Fitting an antibody to the pocket of a peptidylprolyl isomerase

A greasy pocket with a charged rim poses two chemical problems at once. A binder must fit nonpolar atoms against the aromatic and aliphatic lining, and it must offer partners to the arginine and aspartate side chains that it covers on the way in. The target here, a peptidylprolyl isomerase from Dikarya, presented such a site to an antibody Fv. All structures and outcomes below were predicted by a model, and none was tested experimentally.

Target sequence: MHFSTPLFLTLASVVSLAFAEVNIEVTKTVECTRKTQRGDTIEVHYRGTLAADGSEFDASYNRGKPLSFRVGQGMVIKGWDEGLLDMCVGEQRTLTIPPDFAYGDRGMPPVIPPKATLIFTTELMGIDGVKKDEL

Starting binder: VH: QITLKESGPTLVKPTQTLTLTCTVSGFSVSEYILNWIRQPPGKALEWLGVIAWNDAKLYNAAFMSRLTITKDNSKNQVVLTMNNMDPVDTATYYCARQDLLPPPVALDYWGQGTLVTVSS VL: DIQMTQSPSSLSASVGDRVTITCKASQDIRDYLAWYQQKPGKAPKLLIYDADNRHTGVPDRFSGSGYGTDFTFTISSLQPEDIATYFCQQTLGEQWTFGQGTKLEIK

Predicted structure:
């Protein structure tokens, strides 16, 4: 135990980290050897809801097609760039994303209000250039 | 090629209802957020309102009593309806796309605009 | 409503000059501010978002700074093609407003 670190630095460090974390819950486990990594182009089905009232603001299913993007490259909110790494094809996750990892104090009106915590259910449909038998 | 094009009447009489259509290509209104903005001749831009892919809407409080924004996903269009037009509503009307890259709320692509004159 | 006040309302400068335009918000908007260029007879074009981020393809001579209520837009070395009206826009909350614009002319 450090001299004042448990009282000051540890509390300050814990407080700083406690409000800025993405919660990742694996809701369907899949065993695989090839997992998502930064720079992969991935195909993801998702449904997004506001934590405050459970209302749906977006879903890939309503467009009949998964979202394709390069993960870890800032093309999506930080919570996705972190929460969709190390993921097997067919795996499902629920991401609970605080505003600092989403749209922050501004939100994205009229869809995302200021300071919104977002809940995404996600399913990894594929990694481009990677066949199922290579997983 | 991202494009937006405003279409509709260029002359409207006082008290009539204005209907303008924004037709877009290069992206889908079912995936983006579209804004309406106007600019009276020689004056500042005025934000009118916004509609998102999920039909969530916001209107400028000064206009909300006479303003409706709707969309038609099958035609890739957003429609502005403004009731009870007055000569002070004479302006160039623009539609614009809202950038979705986190975390921006800027208007990255605009239509050319259409001038609507309100006079008898 | 958050009022955005630009200064000056117009200015003239020579090619190569450093040009500064300011925008003041009636309340704290953090860095939620965009700058647009509107050339005569054309639609506005996005230059700067979130106070200091250059939009894709915007030349390096354009920059922005500020936080809170006071914001600055700078053209480091004025070019002939920069003749335009420049506006700020606050992007905080749900009632977005524009500054009244600054008309820039070349001497």
């Amino acid at each position: 135990m450090h001299f004042s670190t448990p009282l000051f630095l540890t509390l300050a460090s814990v407080v700083s980290l406690a409000f800025a974390e993405v919660n990742i819950e694996v809701t369907k486990t899949v065993e695989c050897t090839r997992k998502t990594q930064r720079g992969d182009t991935i195909e993801v089905h998702y449904r997004g809801t506001l934590a405050a009232d459970g209302s749906e603001f977006d879903a890939s299913y309503n467009r009949g097609k998964p979202l394709s993007f390069r993960v870890g490259q800032g093309m999506v909110i930080k919570g996705w760039d972190e929460g969709l790494l190390d993921m097997c094809v067919g795996e499902q996750r629920t991401l609970t994303i605080p505003p600092d990892f989403a749209y922050g104090d501004r939100g994205m009106p009229p869809v995302i209000p200021p300071k919104a915590t977002l809940i995404f259910t996600t399913e990894l449909m594929g990694i481009d250039g990677v066949k199922k038998d290579e997983l | 090629q991202i494009t937006l094009k405003e279409s509709g009447p260029t002359l409207v009489k006082p008290t009539q209802t204005l209907t303008l259509t924004c037709t877009v290509s290069g992206f889908s209104v079912s995936e983006y957020i579209l804004n309406w903005i106007r600019q009276p001749p020689g004056k500042a831009l005025e934000w009118l309102g916004v509609i998102a892919w999920n039909d969530a809407k916001l209107y400028n409080a000064a206009f909300m009593s006479r303003l409706t924004i709707t969309k038609d996903n099958s035609k890739n269009q957003v429609v502005l309806t403004m009731n009870n037009m007055d000569p002070v509503d004479t302006a160039t009307y623009y539609c614009a796309r809202q950038d979705l890259l986190p975390p921006p709320v800027a208007l990255d692509y605009w239509g050319q605009g259409t001038l609507v004159t309100v006079s008898s | 409503d958050i009022q955005m006040t630009q200064s000056p309302s117009s200015l003239s400068a020579s090619v190569g000059d450093r040009v500064t335009i300011t925008c003041k918000a009636s309340q704290d908007i953090r860095d939620y501010l965009a700058w647009y260029q509107q050339k005569p007879g054309k639609a506005p074009k996005l230059l700067i978002y979130d106070a200091d981020n250059r939009h894709t393809g915007v030349p390096d001579r354009f920059s922005g700074s500020g936080y809170g209520t006071d914001f600055t837009f700078t053209i480091s070395s004025l070019q002939p093609e920069d003749i335009a009206t420049y506006f700020c826009q606050q992007t905080l909350g749900e009632q977005w407003t524009f500054g009244q614009g600054t008309k820039l002319e070349i001497k």

Binder residues carry HC or LC for the heavy or light chain, and residues without a prefix belong to the target. Numbering runs sequentially along each chain and follows no antibody scheme. Each variant was made from the baseline, the best design up to that point.

At the start, HC Pro102 in CDR-H3 lay against Val76 and Ile77. The other heavy-chain loops covered Met108, Pro110 and Val111, while the light chain met Asp105 and Arg106.

LC Tyr32Arg was likely, relative to the baseline, very detrimental to binding. The CDR-L1 tyrosine had rested against Arg106, and with arginine there the binder could not be placed reliably. Repulsion between neighbouring positive charges was a plausible cause, and the tyrosine stayed.

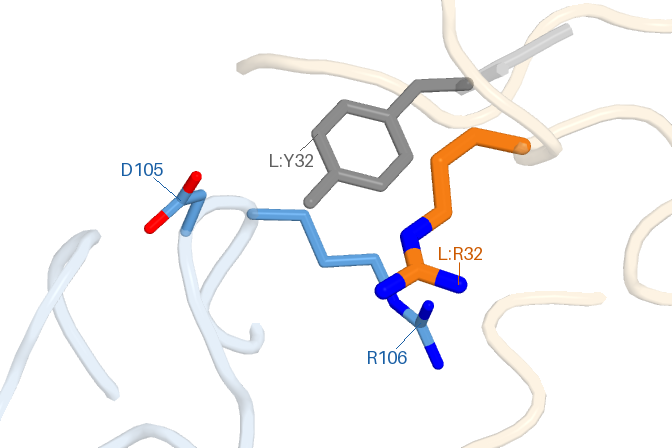
LC Tyr32Arg is shown near Asp105 and Arg106, with the old side chain gray, the new one orange and target residues blue. Only one of the repeated predictions is pictured each time, with dashes for its possible hydrogen bonds; only those that persist from model to model count as bonds in the text.

HC Leu101Pro + HC Pro103Met was tried, and predicted binding rose sharply. The old CDR-H3 residues had only grazed Met75 and Arg106, respectively. In a shifted pose, HC Pro101 nestled among Phe57, Tyr103, Met108 and Ile112, with its backbone hydrogen-bonded to Tyr46. HC Met103 lay against Leu67 and bonded through its backbone to Tyr103, while HC Pro102 gained Tyr46 and Leu67. The loop seemed to fill the pocket better, though neither swap could be credited alone. Both entered the baseline.

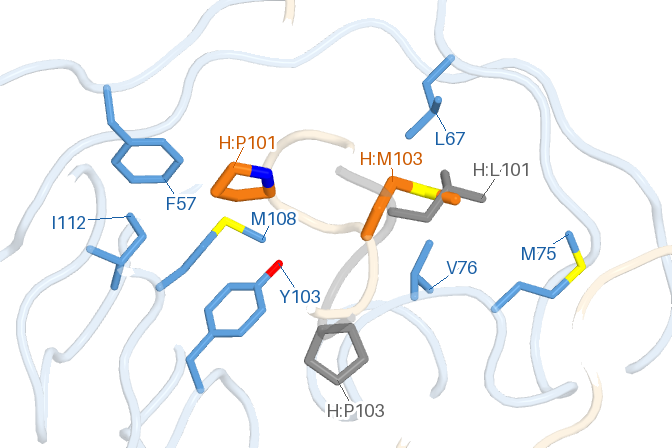
HC Leu101Pro + HC Pro103Met is shown with Phe57, Leu67, Tyr103 and Met108, the old binder laid onto the new pose.

With HC Pro102Trp + LC Tyr32Gln, the design likely ranked far below the baseline as a binder. The tryptophan reached Phe57, Asp58 and Phe120 but gave up the proline's packing against Val76, Ile77 and Trp80, and HC Pro101 came away from Phe57. The glutamine still touched Arg106 and hydrogen-bonded to it. The bulky indole may have crowded its neighbour, and the pair was dropped.

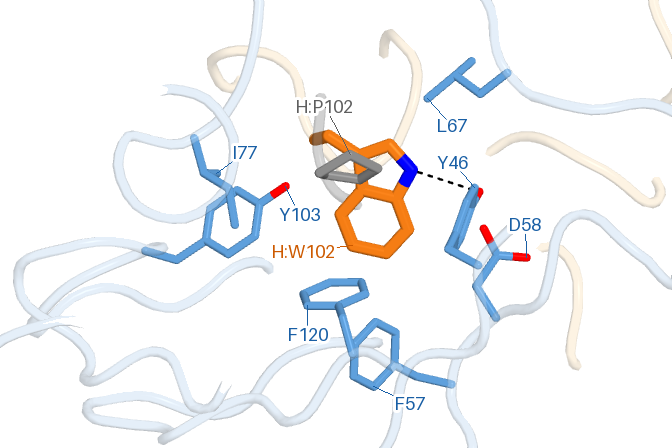
HC Pro102Trp is shown among Tyr46, Phe57, Asp58 and Phe120.

The binder was modified through HC Pro101Arg + LC Tyr32Gln, and its expected affinity fell steeply. No dependable pose emerged, so there were no new contacts to interpret. Placing a charge in the proline's largely nonpolar niche was probably costly, although losing the tyrosine may also have mattered. Neither swap was kept.

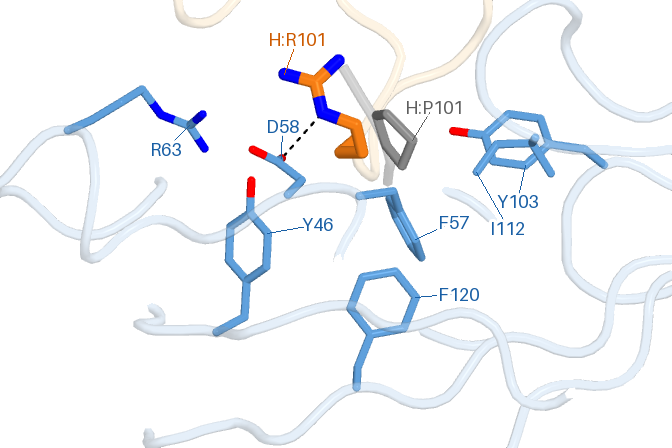
HC Pro101Arg is shown with Tyr46, Phe57, Tyr103 and Ile112.

HC Leu100Phe was likely beneficial for binding, relative to the baseline. The CDR-H3 leucine had merely brushed Asp58, Arg63, Tyr103 and Met108, whereas phenylalanine settled against Arg63 and Leu67. Its broad, flat ring presumably spanned a gap that leucine could not. The swap was carried forward.

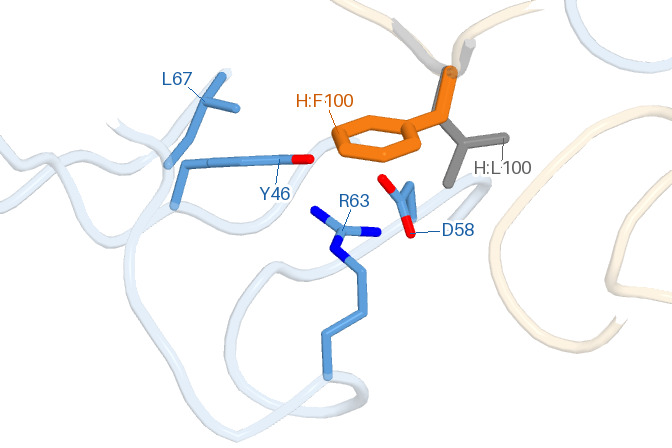
HC Leu100Phe is shown beside Tyr46, Asp58, Arg63 and Leu67.

LC Leu33Val was tried, and modelled binding held about steady. Neither side chain made lasting contact with the target from this CDR-L1 position, which fitted the lack of effect. The baseline kept leucine.

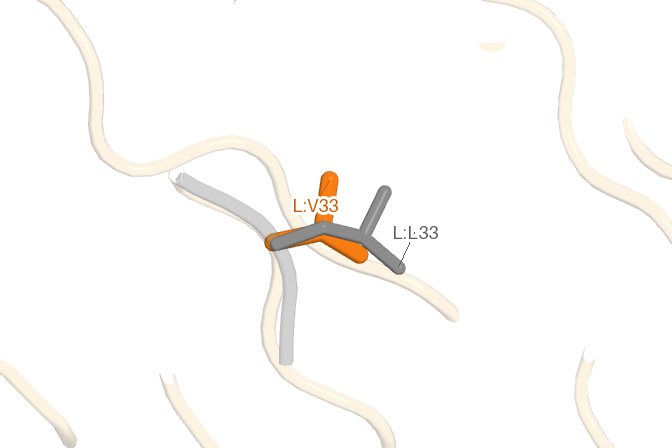
LC Leu33Val is shown with no target residue close enough to draw.

With HC Pro102Glu, the binder likely ranked far below the baseline. Proline had touched Tyr46, Leu67, Val76, Ile77 and Trp80, with backbone hydrogen bonds to Ile77 and Tyr103. Glutamate held none of these, the pose moved, and HC Phe100 lost its packing too. The pocket probably could not repay the cost of stripping water from a carboxylate. Proline stayed.

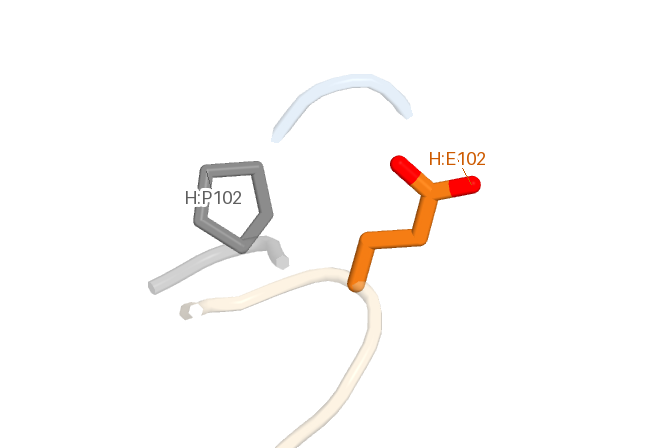
HC Pro102Glu is shown with the old binder laid onto the new pose and no target residue near enough to draw.

Through HC Gln98Ile + HC Pro102Val, predicted affinity fell greatly. The isoleucine in CDR-H3 only skimmed Met108, as glutamine had. Valine kept the backbone bond to Ile77 and touched Val76, Trp80 and Phe120, but no longer met Tyr46, Leu67 or Tyr103. HC Pro101 also lost its bond to Tyr46, suggesting that a nonpolar side chain alone might not preserve the loop's fit. The baseline stood.

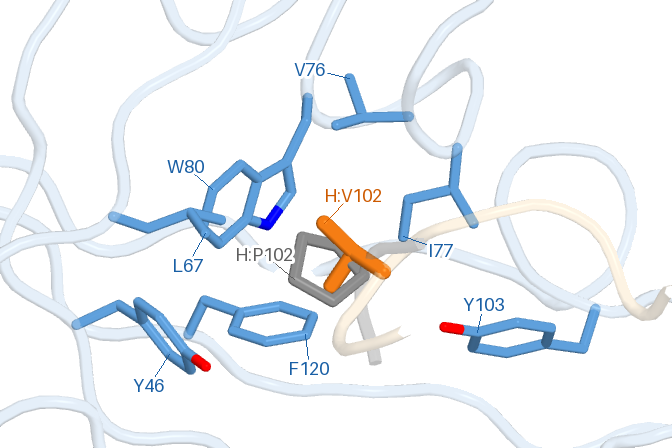
HC Pro102Val is shown among Tyr46, Val76, Ile77, Trp80 and Phe120.

HC Met103Phe + LC Tyr32Arg was likely very harmful to binding, compared with the baseline. Phenylalanine retained the methionine's contacts and added Val76. The arginine hydrogen-bonded to the backbone of Ala102 and left Arg106, which also lost contact with HC Val105. Since LC Tyr32Arg had already fared badly alone, the phenylalanine was not necessarily at fault. Both were discarded.

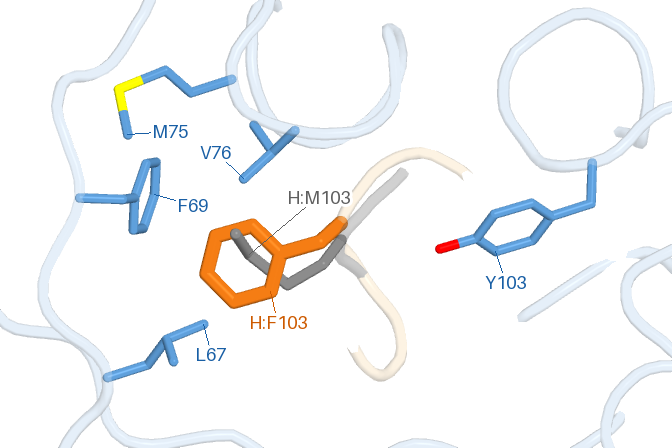
HC Met103Phe is shown near Leu67, Val76 and Tyr103.

HC Asn54Ser + HC Pro102Ile was tried, and binding dropped sharply in the model. The CDR-H2 swap removed only a faint touch on Val111. Isoleucine preserved the proline's backbone bonds and reached Phe120, but stopped packing against Tyr46, Val76 and Ile77. HC Pro101 again lost its bond to Tyr46, hinting at a poorer seat for the loop. The pair was not adopted.

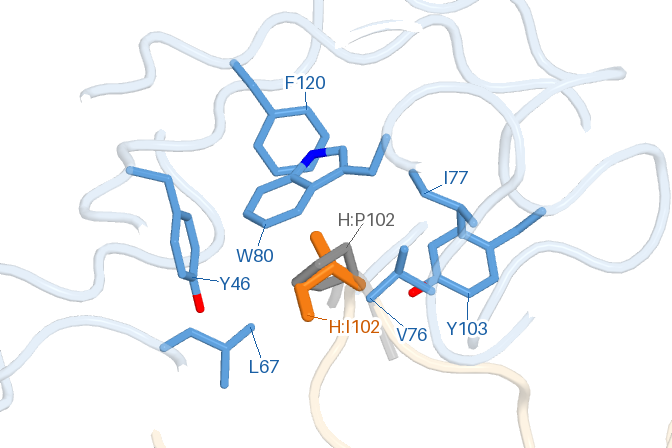
HC Pro102Ile is shown among Tyr46, Leu67, Trp80 and Phe120.

With LC Asp50Ser, the binder likely ranked far beneath the baseline. The CDR-L2 aspartate had formed a salt bridge with Arg106, while serine found no stable partner. Arg106 also slipped away from HC Val105, LC Tyr32 and LC Thr91. The acid thus appeared to hold this arginine in place for the surrounding residues, and it was retained.

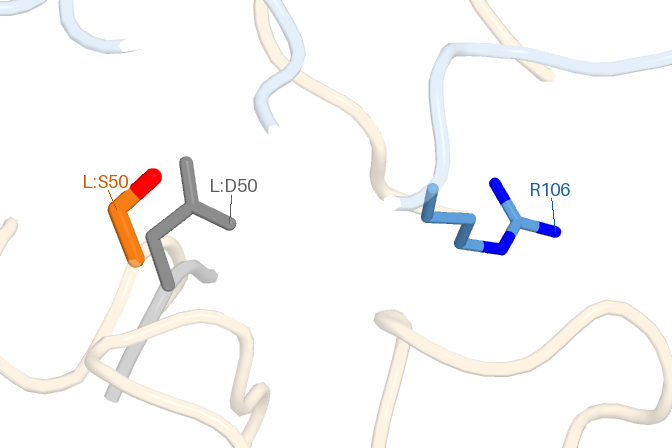
LC Asp50Ser is shown beside Arg106.

The binder was altered through HC Pro101Leu + HC Pro102Ser, and its computed affinity fell steeply. The pose shifted so that leucine took over the backbone bond to Ile77, while serine moved to Met75. HC Phe100 and HC Met103 both left Leu67. Without these prolines, the loop had apparently slid out of register. The baseline was unchanged.

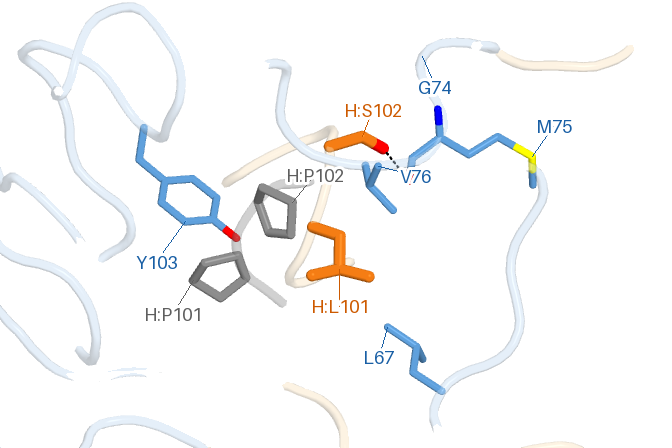
HC Pro101Leu + HC Pro102Ser is shown with Leu67, Met75 and Tyr103, the old binder laid onto the new pose.

HC Gln98Trp + HC Met103Ile was likely, relative to the baseline, strongly detrimental to binding. Tryptophan made firmer contact with Met108, and isoleucine kept the backbone bond to Tyr103 but lost Leu67. These modest changes did not explain so large a decline. Neither swap went forward.

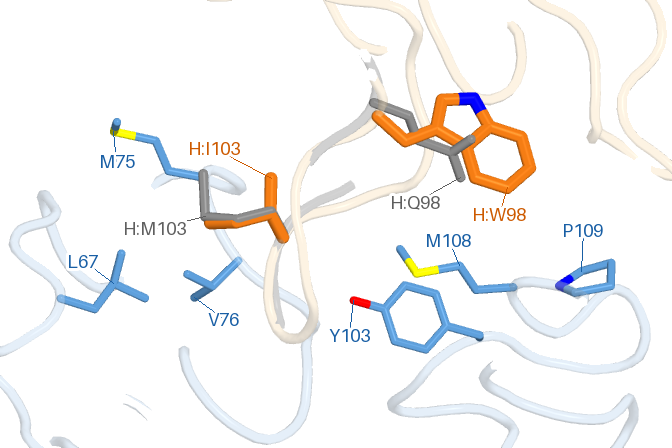
HC Gln98Trp + HC Met103Ile is shown with Leu67, Tyr103, Met108 and Pro109.

HC Pro102Phe + LC Thr91Met was tried, and predicted binding dropped a long way. Phenylalanine touched much the same lining as proline but lacked the backbone bond to Ile77, and HC Phe100 left Arg63 and Leu67. In CDR-L3, methionine forfeited the threonine's hydrogen bond to Arg106. The damage could have arisen in the pocket, at the rim or both, and the pair was set aside.

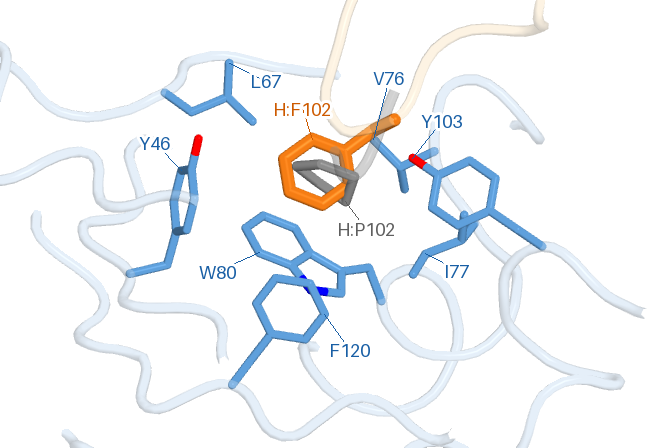
HC Pro102Phe is shown among Tyr46, Ile77, Trp80 and Phe120.

With HC Trp53Tyr + LC Thr91Glu, the binder likely ranked above the baseline. The CDR-H2 tyrosine did what tryptophan had done, hydrogen-bonding to the backbone of Phe57 and lying against Asp58 and Val111. Glutamate replaced a hydrogen bond to Arg106 with a salt bridge, alongside that of LC Asp50. Better charge pairing was a reasonable explanation, but the swaps were never separated. Both joined the baseline.

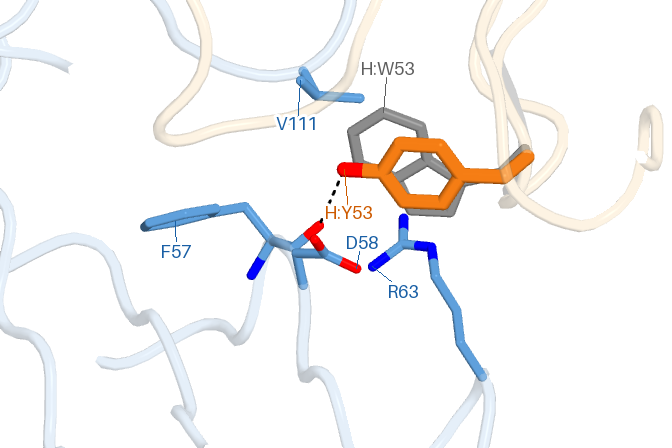
HC Trp53Tyr is shown with Phe57, Asp58, Arg63 and Val111.

The binder was changed through HC Glu31Met + LC Asn53Asp, and its expected affinity stayed about level. In CDR-H1, methionine preserved the packing and backbone bond to Arg63, suggesting that this contact needed no charge. The CDR-L2 position had no persistent target contact before or after. The baseline was retained.

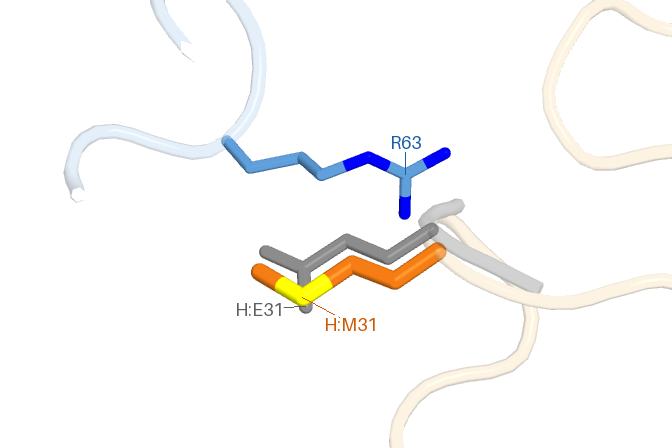
HC Glu31Met is shown beside Arg63.

The best design overall therefore carried HC Trp53Tyr + HC Leu100Phe + HC Leu101Pro + HC Pro103Met + LC Thr91Glu. It was predicted to bind far better than the starting antibody, and its interface was modelled with confidence.

Final binder: VH: QITLKESGPTLVKPTQTLTLTCTVSGFSVSEYILNWIRQPPGKALEWLGVIAYNDAKLYNAAFMSRLTITKDNSKNQVVLTMNNMDPVDTATYYCARQDFPPMPVALDYWGQGTLVTVSS VL: DIQMTQSPSSLSASVGDRVTITCKASQDIRDYLAWYQQKPGKAPKLLIYDADNRHTGVPDRFSGSGYGTDFTFTISSLQPEDIATYFCQQELGEQWTFGQGTKLEIK

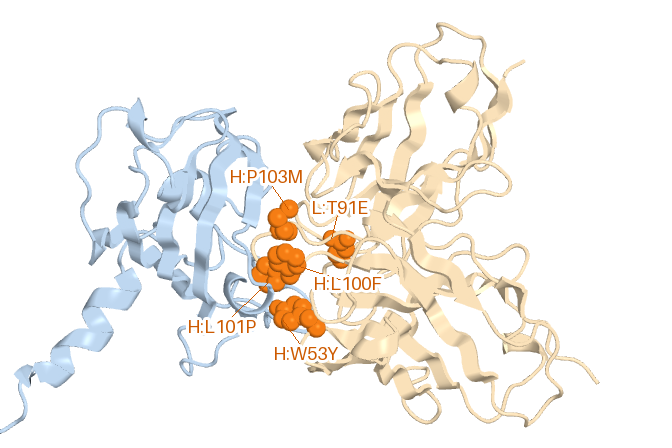
The whole final complex is shown with the target pale blue, the binder pale orange and the side chains that differ from the start as orange spheres.

The predictions favored a nonpolar CDR-H3 that filled the pocket while its backbone hydrogen-bonded to Tyr46, Ile77 and Tyr103. The compact rings of HC Pro101 and HC Pro102 formed its centre, flanked by aromatic HC Phe100 against Arg63 and Leu67 and flexible HC Met103 against Leu67. At the rim, they favored surrounding Arg106 with the acids LC Asp50 and LC Glu91 and the ring of LC Tyr32, while an aromatic hydrogen-bond donor, HC Tyr53, met the backbone of Phe57.

The predictions argued against putting charge in the pocket, setting a positive side chain beside Arg106, or removing its aspartate partner. Every variant that replaced either central proline fared far worse, even with a larger nonpolar residue, although most carried a second swap. Preserving the loop's shape and backbone bonds appeared to matter more than adding bulk.